Reshaping a minibinder against a phosphoglycerate mutase

The target was a phosphoglycerate mutase from Propionibacteriaceae: MNRTLFLMRHAKAESHGLISDIGRELAPRGRQQAREAGLELADRGIELVLCSSSIRTRQTYDELRLRTADGAPVPVEYMEALYLGSSDIIRQRISEITDDISSLLVIAHSPGIPSLAAELAWASAPHESDRIGCWFPTSAYTEFAIDTPWSGLAYSDEGARLADVQRPRREF

The starting binder was a 70-residue helical miniprotein: MEIDFDEILMRILDVDDDDERAEKVYRAAADYIRNHHFTRREKRLLREAVRWFRRYMSREEYEELMKRLE

Modelled complex:
């Protein structure tokens, strides 16, 4: 069974305000970015989303408007561990996903998302791995083809192949 | 009000793509690393952050910060 992994950084958020960081909301530009990414992802067969517990990652998930084949929203699991998750924490959570899921999206933050994406891209696309490691704007995502069970990702990158990198459109 | 340690880390680590703001965040992150002690878990996350911000620092500064996070 072919598995697909998408790693996404949340969309652009407001700078800050009176609320704590975990409560920062998407900026209007960020809502637009998330909607555009959702159109790109609509036909990719995503079956489950793992999402950081922060407001901006929840709102990113909401604006993606992902649907299953029967028209229901794609299920999401909110995880506090992804809010401050380094690449190894994110990798661990992915490795625990049931093999019944064949297409998974993770929505979280820098630096963990770009770090994990660069790690997974290194063997198949080392030049892109370098770019991913230093250029991963809000709303960007990477797509990996995974040829192992999810548990295989806990220790090894060899089952992952970079299939796509999408970054939001640059402004004029 | 009292500022939570994890709150400070997240504000430093997960910043907007604005170039002006990115340099400011790099300065804050570097100062924070120089002035605090960290757990093994925190050092792992901060090493990822230093690699993420590498384009804003000299080779000497990069090596200094990474050494502090060993």
């Amino acid at each position: 069974m072919n598995r697909t992994l998408f790693l996404m950084r949340h969309a652009k958020a407001e700078s800050h305000g009176l609320i704590s960081d975990i409560g920062r909301e998407l900026a209007p530009r960020g809502r637009q970015q998330a909607r555009e990414a959702g159109l790109e992802l609509a036909d990719r067969g995503i079956e489950l989303v793992l999402c950081s517990s922060s407001i901006r990652t929840r709102q990113t998930y909401d604006e993606l408007r992902l649907r299953t084949a029967d028209g229901a929203p794609v299920p999401v699991e909110y995880m506090e561990a992804l809010y401050l998750g380094s690449s190894d924490i994110i990798r661990q959570r992915i490795s625990e996903i049931t093999d019944d899921i064949s297409s998974l999206l993770v929505i979280a933050h820098s630096p963990g998302i770009p770090s994990l994406a660069a790690e997974l891209a290194w063997a198949s696309a080392p030049h892109e791995s370098d770019r991913i490691g230093c250029w991963f704007p809000t709303s960007a995502y990477t797509e990996f083809a995974i040829d192992t069970p999810w548990s295989g990702l806990a220790y090894s990158d060899e089952g992952a192949r970079l299939a796509d990198v999408q970054r939001p459109r640059r402004e004029f | 009000m009292e500022i939570d340690f994890d709150e400070i880390l997240m504000r430093i680590l997960d910043v907007d793509d604005d170039d002006e703001r990115a340099e400011k965040v790099y300065r804050a992150a570097a100062d924070y690393i120089r002035n605090h002690h960290f757990t093994r878990r925190e050092k792992r996350l901060l090493r990822e952050a230093v690699r993420w911000f590498r384009r804003y620092m000299s080779r000497e500064e990069y090596e200094e910060l990474m050494k502090r996070l060993e």

The site on the target was built mostly of loops. It included a basic, polar cluster (R9, H10, R56, H109 and S110), a stretch from Y83 to D88 lying near P111, and a segment from C134 to T138. The binder met it with helix 1, the loop after it, and helix 3. All structures and effects on binding described here were computational predictions, not measurements. Each step applied swaps to the working design, meaning the best one so far, and swaps always refer to binder residues.

The first step, M10L+R11F+L13Q+D17F, gave a large decrease in predicted binding. The binder's M10 had rested against the target's D21, Y83, L84 and H109, R11 and L13 had each made a hydrogen bond, and D17 had formed a salt bridge with the target's R9. Phenylalanine could not replace that charge pair, but the variant had no reliable pose, and the loss could not be traced to one swap.

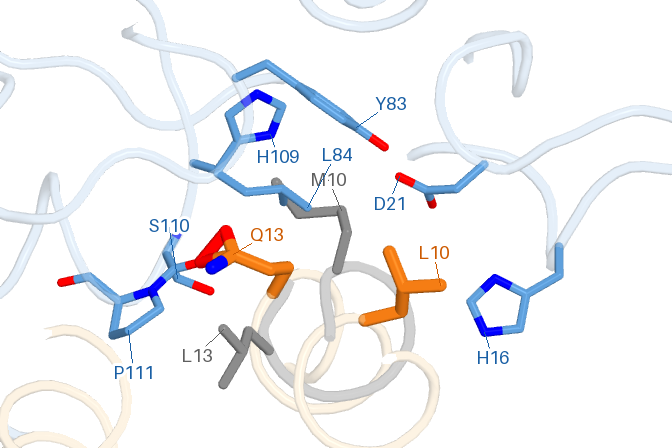
M10L and L13Q near the target's D21, Y83, L84, H109 and S110, with old side chains in gray, new ones in orange and target residues in blue. Each close-up shows one of several predicted models, with close polar atoms joined by dashes; the text goes by what most predictions agree on, which may be fewer bonds.

Modelled binding deteriorated sharply after D14M+D17E+E48R+A49N. The binder's D14 had paired with the target's R9 and R56 and hydrogen-bonded to its H10, H109 and S110, while E48 had bonded to the target's S87. Putting methionine into so polar a cluster was one plausible reason why no convincing complex emerged.

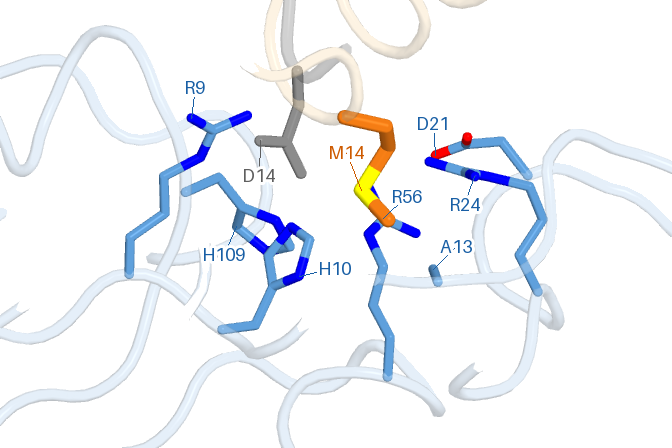
D14M, laid onto the earlier design's pose, beside the target's R9, H10, R56 and H109.

With D6L+R44E+L45F+R55Q, the binder was expected to hold the target far less tightly. R44 had made a salt bridge with the target's D88, which a glutamate would tend to repel, and L45 had fitted against the target's S86 and P111. The other swaps altered contacts with the target's L84 and C134. The placement became uncertain, and the starting sequence remained the working design.

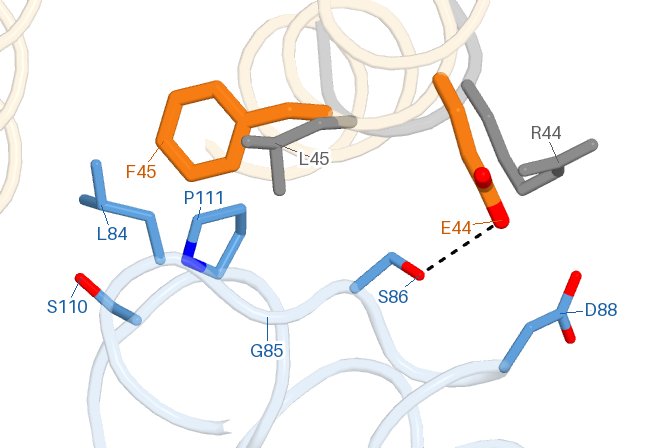
L45F and R44E near the target's S86, D88 and P111.

The pair L13D+R44K greatly strengthened the predicted interaction and became the working design. L13 had offered only a backbone hydrogen bond to the target's S110. In a shifted pose, D13 formed salt bridges with the target's R9 and R56, hydrogen-bonded to its H10, H109 and S110, and lay against its L84. It thus took over the role of the binder's D14, which now paired with the target's R24, while the binder's D16 engaged R9 and P137.

On helix 3, K44 kept the salt bridge to the target's D88 and also reached its E119 and S87. Some contacts of the binder's D6 and E7 were lost. The extra carboxylate among basic residues was an attractive explanation for the gain, though this step could not separate the two swaps.

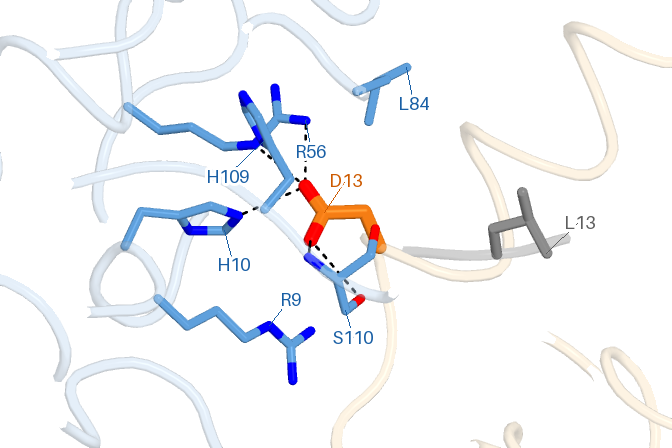
L13D among the target's R9, H10, R56, H109 and S110, with the old binder laid onto the new pose.

For D14N+R21L+E48S+W52Y, computed affinity fell well below that of the working design. N14 made only a hydrogen bond to the target's R24, where D14 had made a salt bridge, and L21 had no lasting contact. S48 bonded to the target's S115 but lost the glutamate's bonds to S87. Y52 gained bonds to the target's R9 and F136, while the binder's D16 lost its salt bridge to R9. The new hydrogen bonds apparently did not make up for those losses.

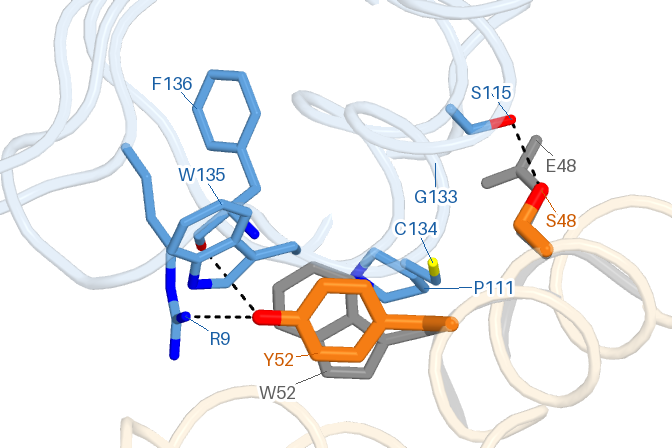
W52Y and E48S near the target's R9, P111, S115, C134 and F136.

The prediction for D16E+K44E was a decrease in binding. E16 kept the aspartate's contacts with the target's R9, P137 and T138. E44, however, lost the lysine's links to the target's S87, D88 and E119 and put a negative charge beside D88. That charge reversal seemed the likelier cause.

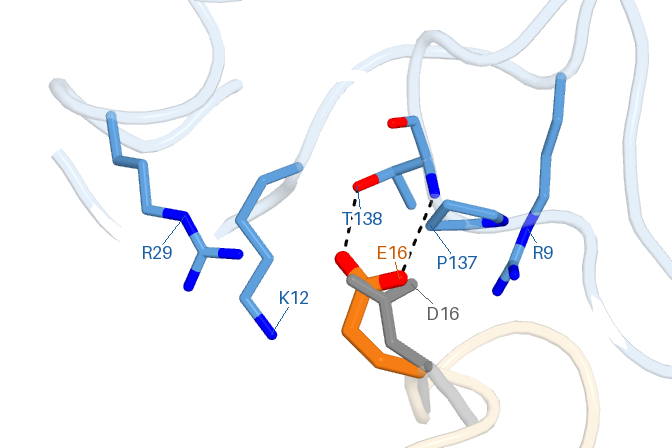
D16E beside the target's R9, P137 and T138.

Predicted binding became much worse after D13R+V15L, and the binder no longer settled into a dependable pose. V15 had bonded to the target's R9 through its backbone, which leucine could in principle also do. Arginine at position 13 was more suspect, since it brought a long, positive side chain to a spot already flanked by the target's R9 and R56.

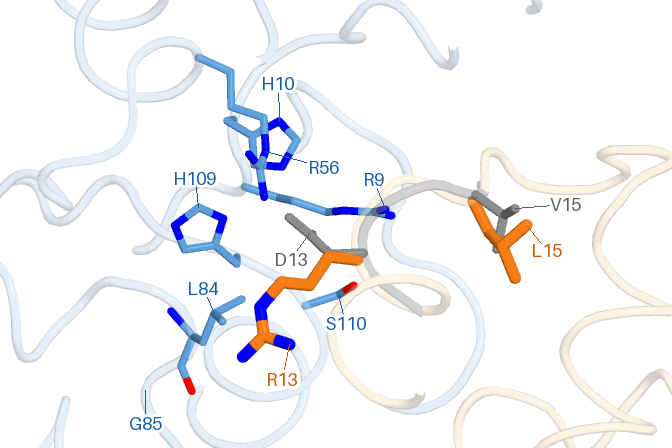
D13R and V15L near the target's R9, H10, R56 and H109.

With M10S+D13E+D16E+H36N, the binder was modelled as gripping the target much more weakly. S10 still touched the target's D21, and position 36 made no regular contact before or after. E13 kept the salt bridge to the target's R56 but traded the one with R9 for R24, and lost the hydrogen bonds to H109 and S110. E16 held the target's T138 but let go of R9 and P137. Neither lengthened acid now paired with R9, which may have explained the drop.

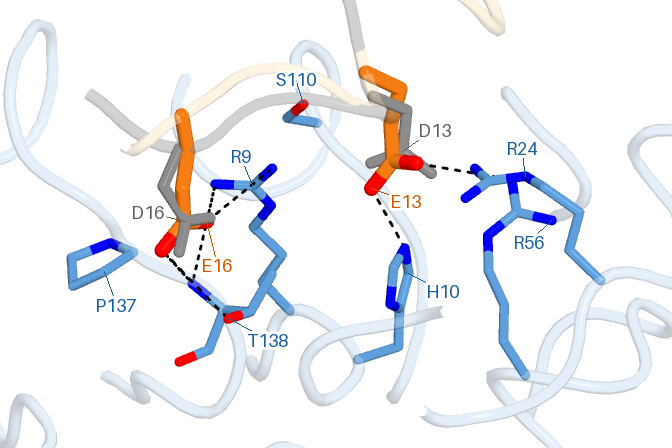
D13E and D16E with the target's R9, R24, R56, P137 and T138.

The combination L9Y+M10S+D16N+E48R greatly weakened the computed interaction. The binder's L9 had only grazed the target's L84, but D16N removed a charge that had paired with the target's R9, and E48R replaced the side chain bonded to its S87. With no trustworthy pose, the contribution of each swap stayed unclear.

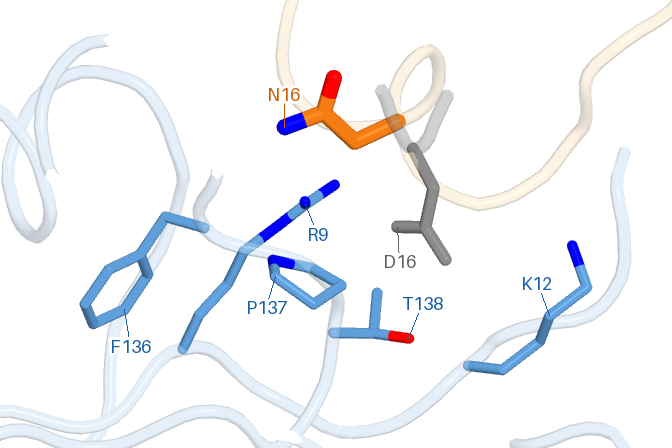
D16N near the target's R9, P137 and T138.

The single swap D13Q brought a steep decline in predicted affinity. Glutamine could still form hydrogen bonds, but it was longer than aspartate and had no charge to offer the target's R9 and R56. One change was enough to leave the pose undefined, suggesting that polarity alone did not satisfy this cluster.

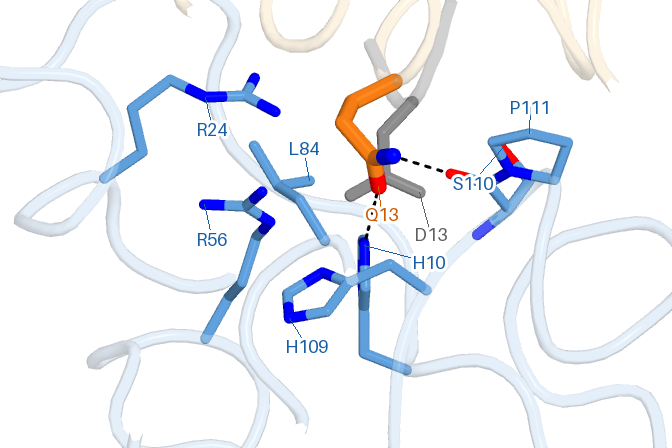
D13Q near the target's H10, R56, H109 and S110.

For W52V, the calculation gave an increase in binding, and the swap was carried forward. The tryptophan had spread across the target's S110, P111, P114, C134, W135 and F136, whereas valine touched only P111. The binder also lost a hydrogen bond from D13 to the target's S110 and another from R54 to its D130. The contacts did not explain the gain. Perhaps the smaller side chain let helix 3 sit more comfortably.

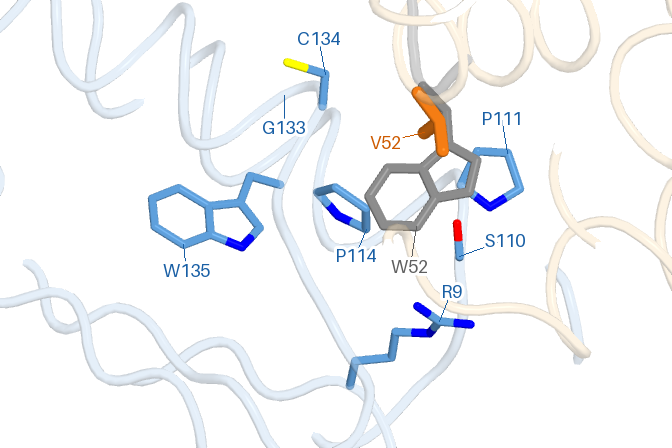
W52V beside the target's S110, P111, P114, C134 and W135.

Modelled binding fell away badly after E7V+D16T+D17E+E48K, leaving no credible pose. The binder's E7 and D17 had been marginal contacts, while D16 had paired with the target's R9 and E48 had bonded to its S87. Lysine at position 48 might have looked sensible, since the glutamate lay near the target's E119, but any benefit was invisible in this combination.

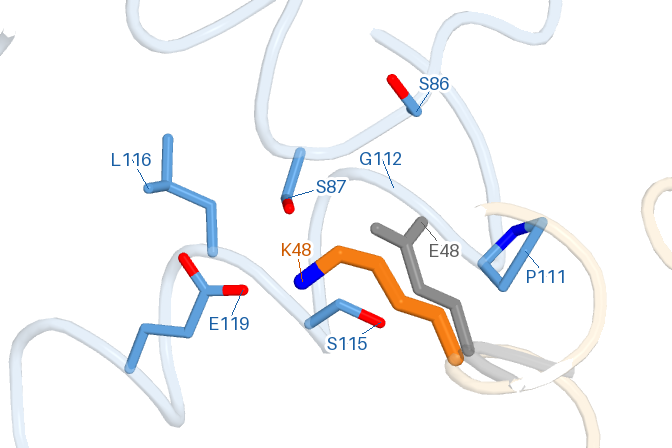
E48K, laid onto the earlier design's pose, near the target's S86, S87, S115 and E119.

With D13E alone, the binder was expected to bind less tightly. Glutamate kept the links to the target's R56, H10 and H109, but again exchanged the R9 salt bridge for one with R24, and it came close to the target's negative D21. The binder's D16 switched from the target's R9 to K12, and D18 lost its salt bridge to R170. With the charge unchanged, one extra methylene seemed enough to disturb the surrounding network.

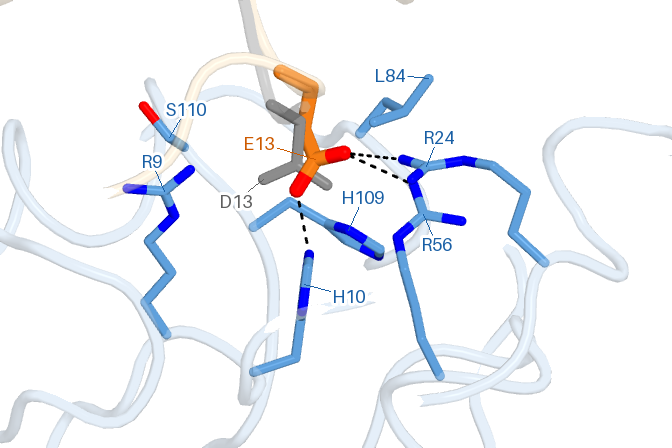
D13E among the target's R9, H10, R24, R56 and H109.

The set D6E+L9I+M10G+R11L strengthened the predicted interaction and passed into the working design. E6 rested against the target's Y83, where D6 had made no persistent contact, and I9 settled onto its L84, which leucine had only brushed. G10 largely gave up the contact with the target's D21, and position 11 still had no regular partner. Elsewhere, the binder's R21 bonded to the target's S15 and A49 met P111, while K44 lost its salt bridge to E119. A closer fit of helix 1 along Y83 and L84 may have helped, but none of the swaps was tested alone.

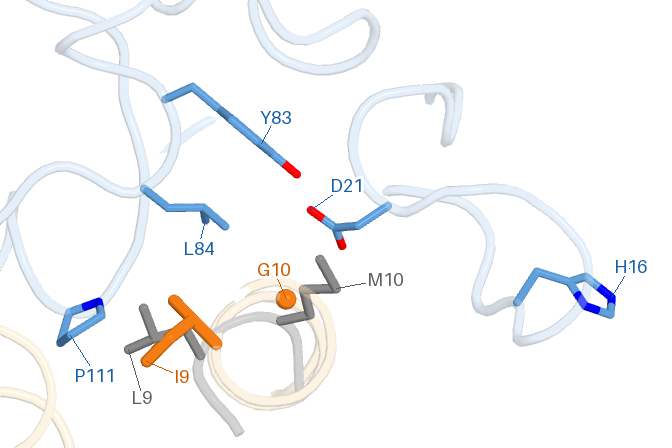
M10G and L9I near the target's D21, Y83 and L84.

Computed affinity for E6P+L45Q was lower than for the working design. P6 lost the contact with the target's Y83, and proline generally fits poorly within a helix. Q45 stayed against the target's S86 and bonded to the backbone of L84, but left P111, as did the binder's A49. Gains by the binder's D17 and K44 with the target's W135 and D88 apparently did not offset the poorer packing.

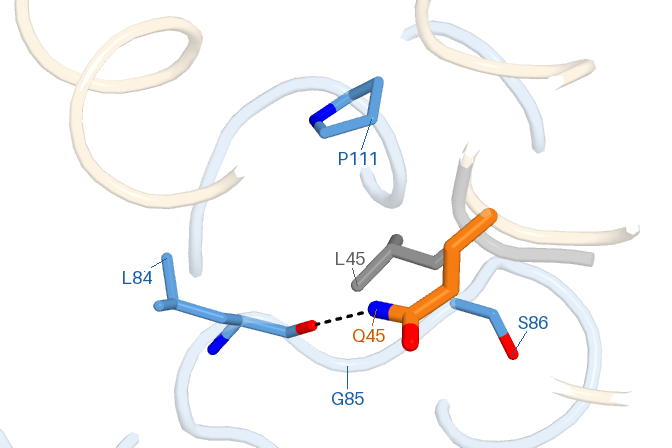
L45Q beside the target's L84, S86 and P111.

The forecast for E6A+D18Y+R41Q+E48R was a large decrease in binding. R41 had no consistent target partner, but the other swaps replaced acids that touched the target's Y83, paired with its R170 and bonded to its S87. As in every variant with a positive residue at position 48, the binder could not be placed reliably, although other swaps always accompanied that change.

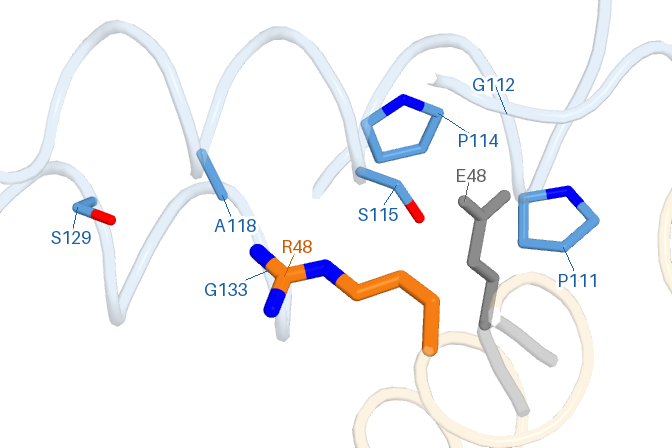
E48R near the target's P111, G112, P114 and S115.

Predicted binding deteriorated greatly after E6G+D13H+D16E+A49T. H13 lay against the target's S110 and P111, without the aspartate's salt bridges to R9 and R56. E16 made only a hydrogen bond to the target's T138, and G6 and T49 merely skimmed the target's Y83 and P111. The binder's V15 also lost its backbone bond to the target's R9, so much of the network around that arginine had come apart.

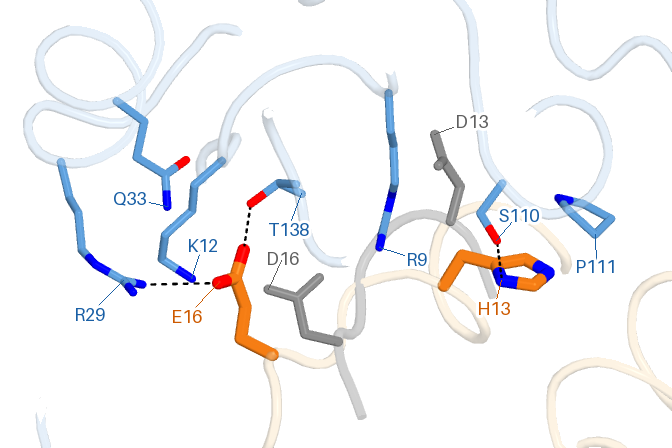
D13H and D16E near the target's R9, S110, P111 and T138.

The best design overall carried D6E+L9I+M10G+R11L+L13D+R44K+W52V. It had a confidently modelled interface and was predicted to bind far better than the start.

Its sequence was: MEIDFEEIIGLIDDVDDDDERAEKVYRAAADYIRNHHFTRREKKLLREAVRVFRRYMSREEYEELMKRLE

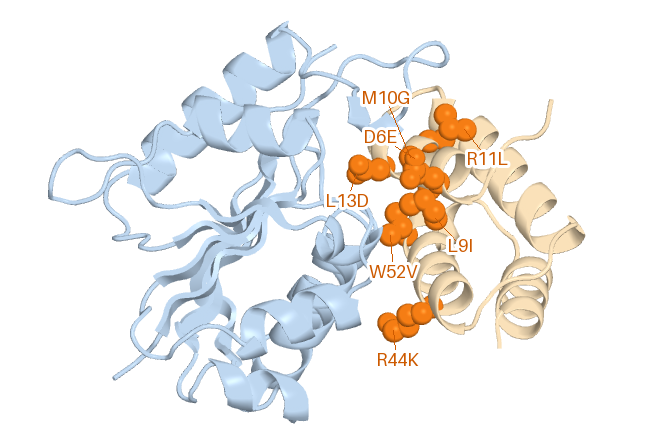
The whole final complex, with the target in pale blue, the binder in pale orange and the side chains that differ from the start as orange spheres.

Above all, the predictions favored aspartate at binder position 13, a short acid reaching the target's R9, R56, H10 and H109. Glutamate and glutamine each did worse as single swaps, and variants with arginine or histidine also fared poorly. Around it, the favored design kept aspartates at 14, 16 and 18, facing the target's R24, R9 and R170, though their individual contributions were not isolated.

On helix 1, the predictions favored E6 and I9 against the target's Y83 and L84, as a package with G10 and L11. On helix 3, they favored a positive K44 near the target's D88, a glutamate at 48 bonded to its S87, and modest nonpolar side chains at 45, 49 and 52 against its P111, with valine preferred to tryptophan at 52. The changes they disfavored were lengthening or neutralizing the acid at 13 and, on the weaker evidence of combined swaps, removing the neighboring acids, placing an acid at 44 or placing a positive charge at 48.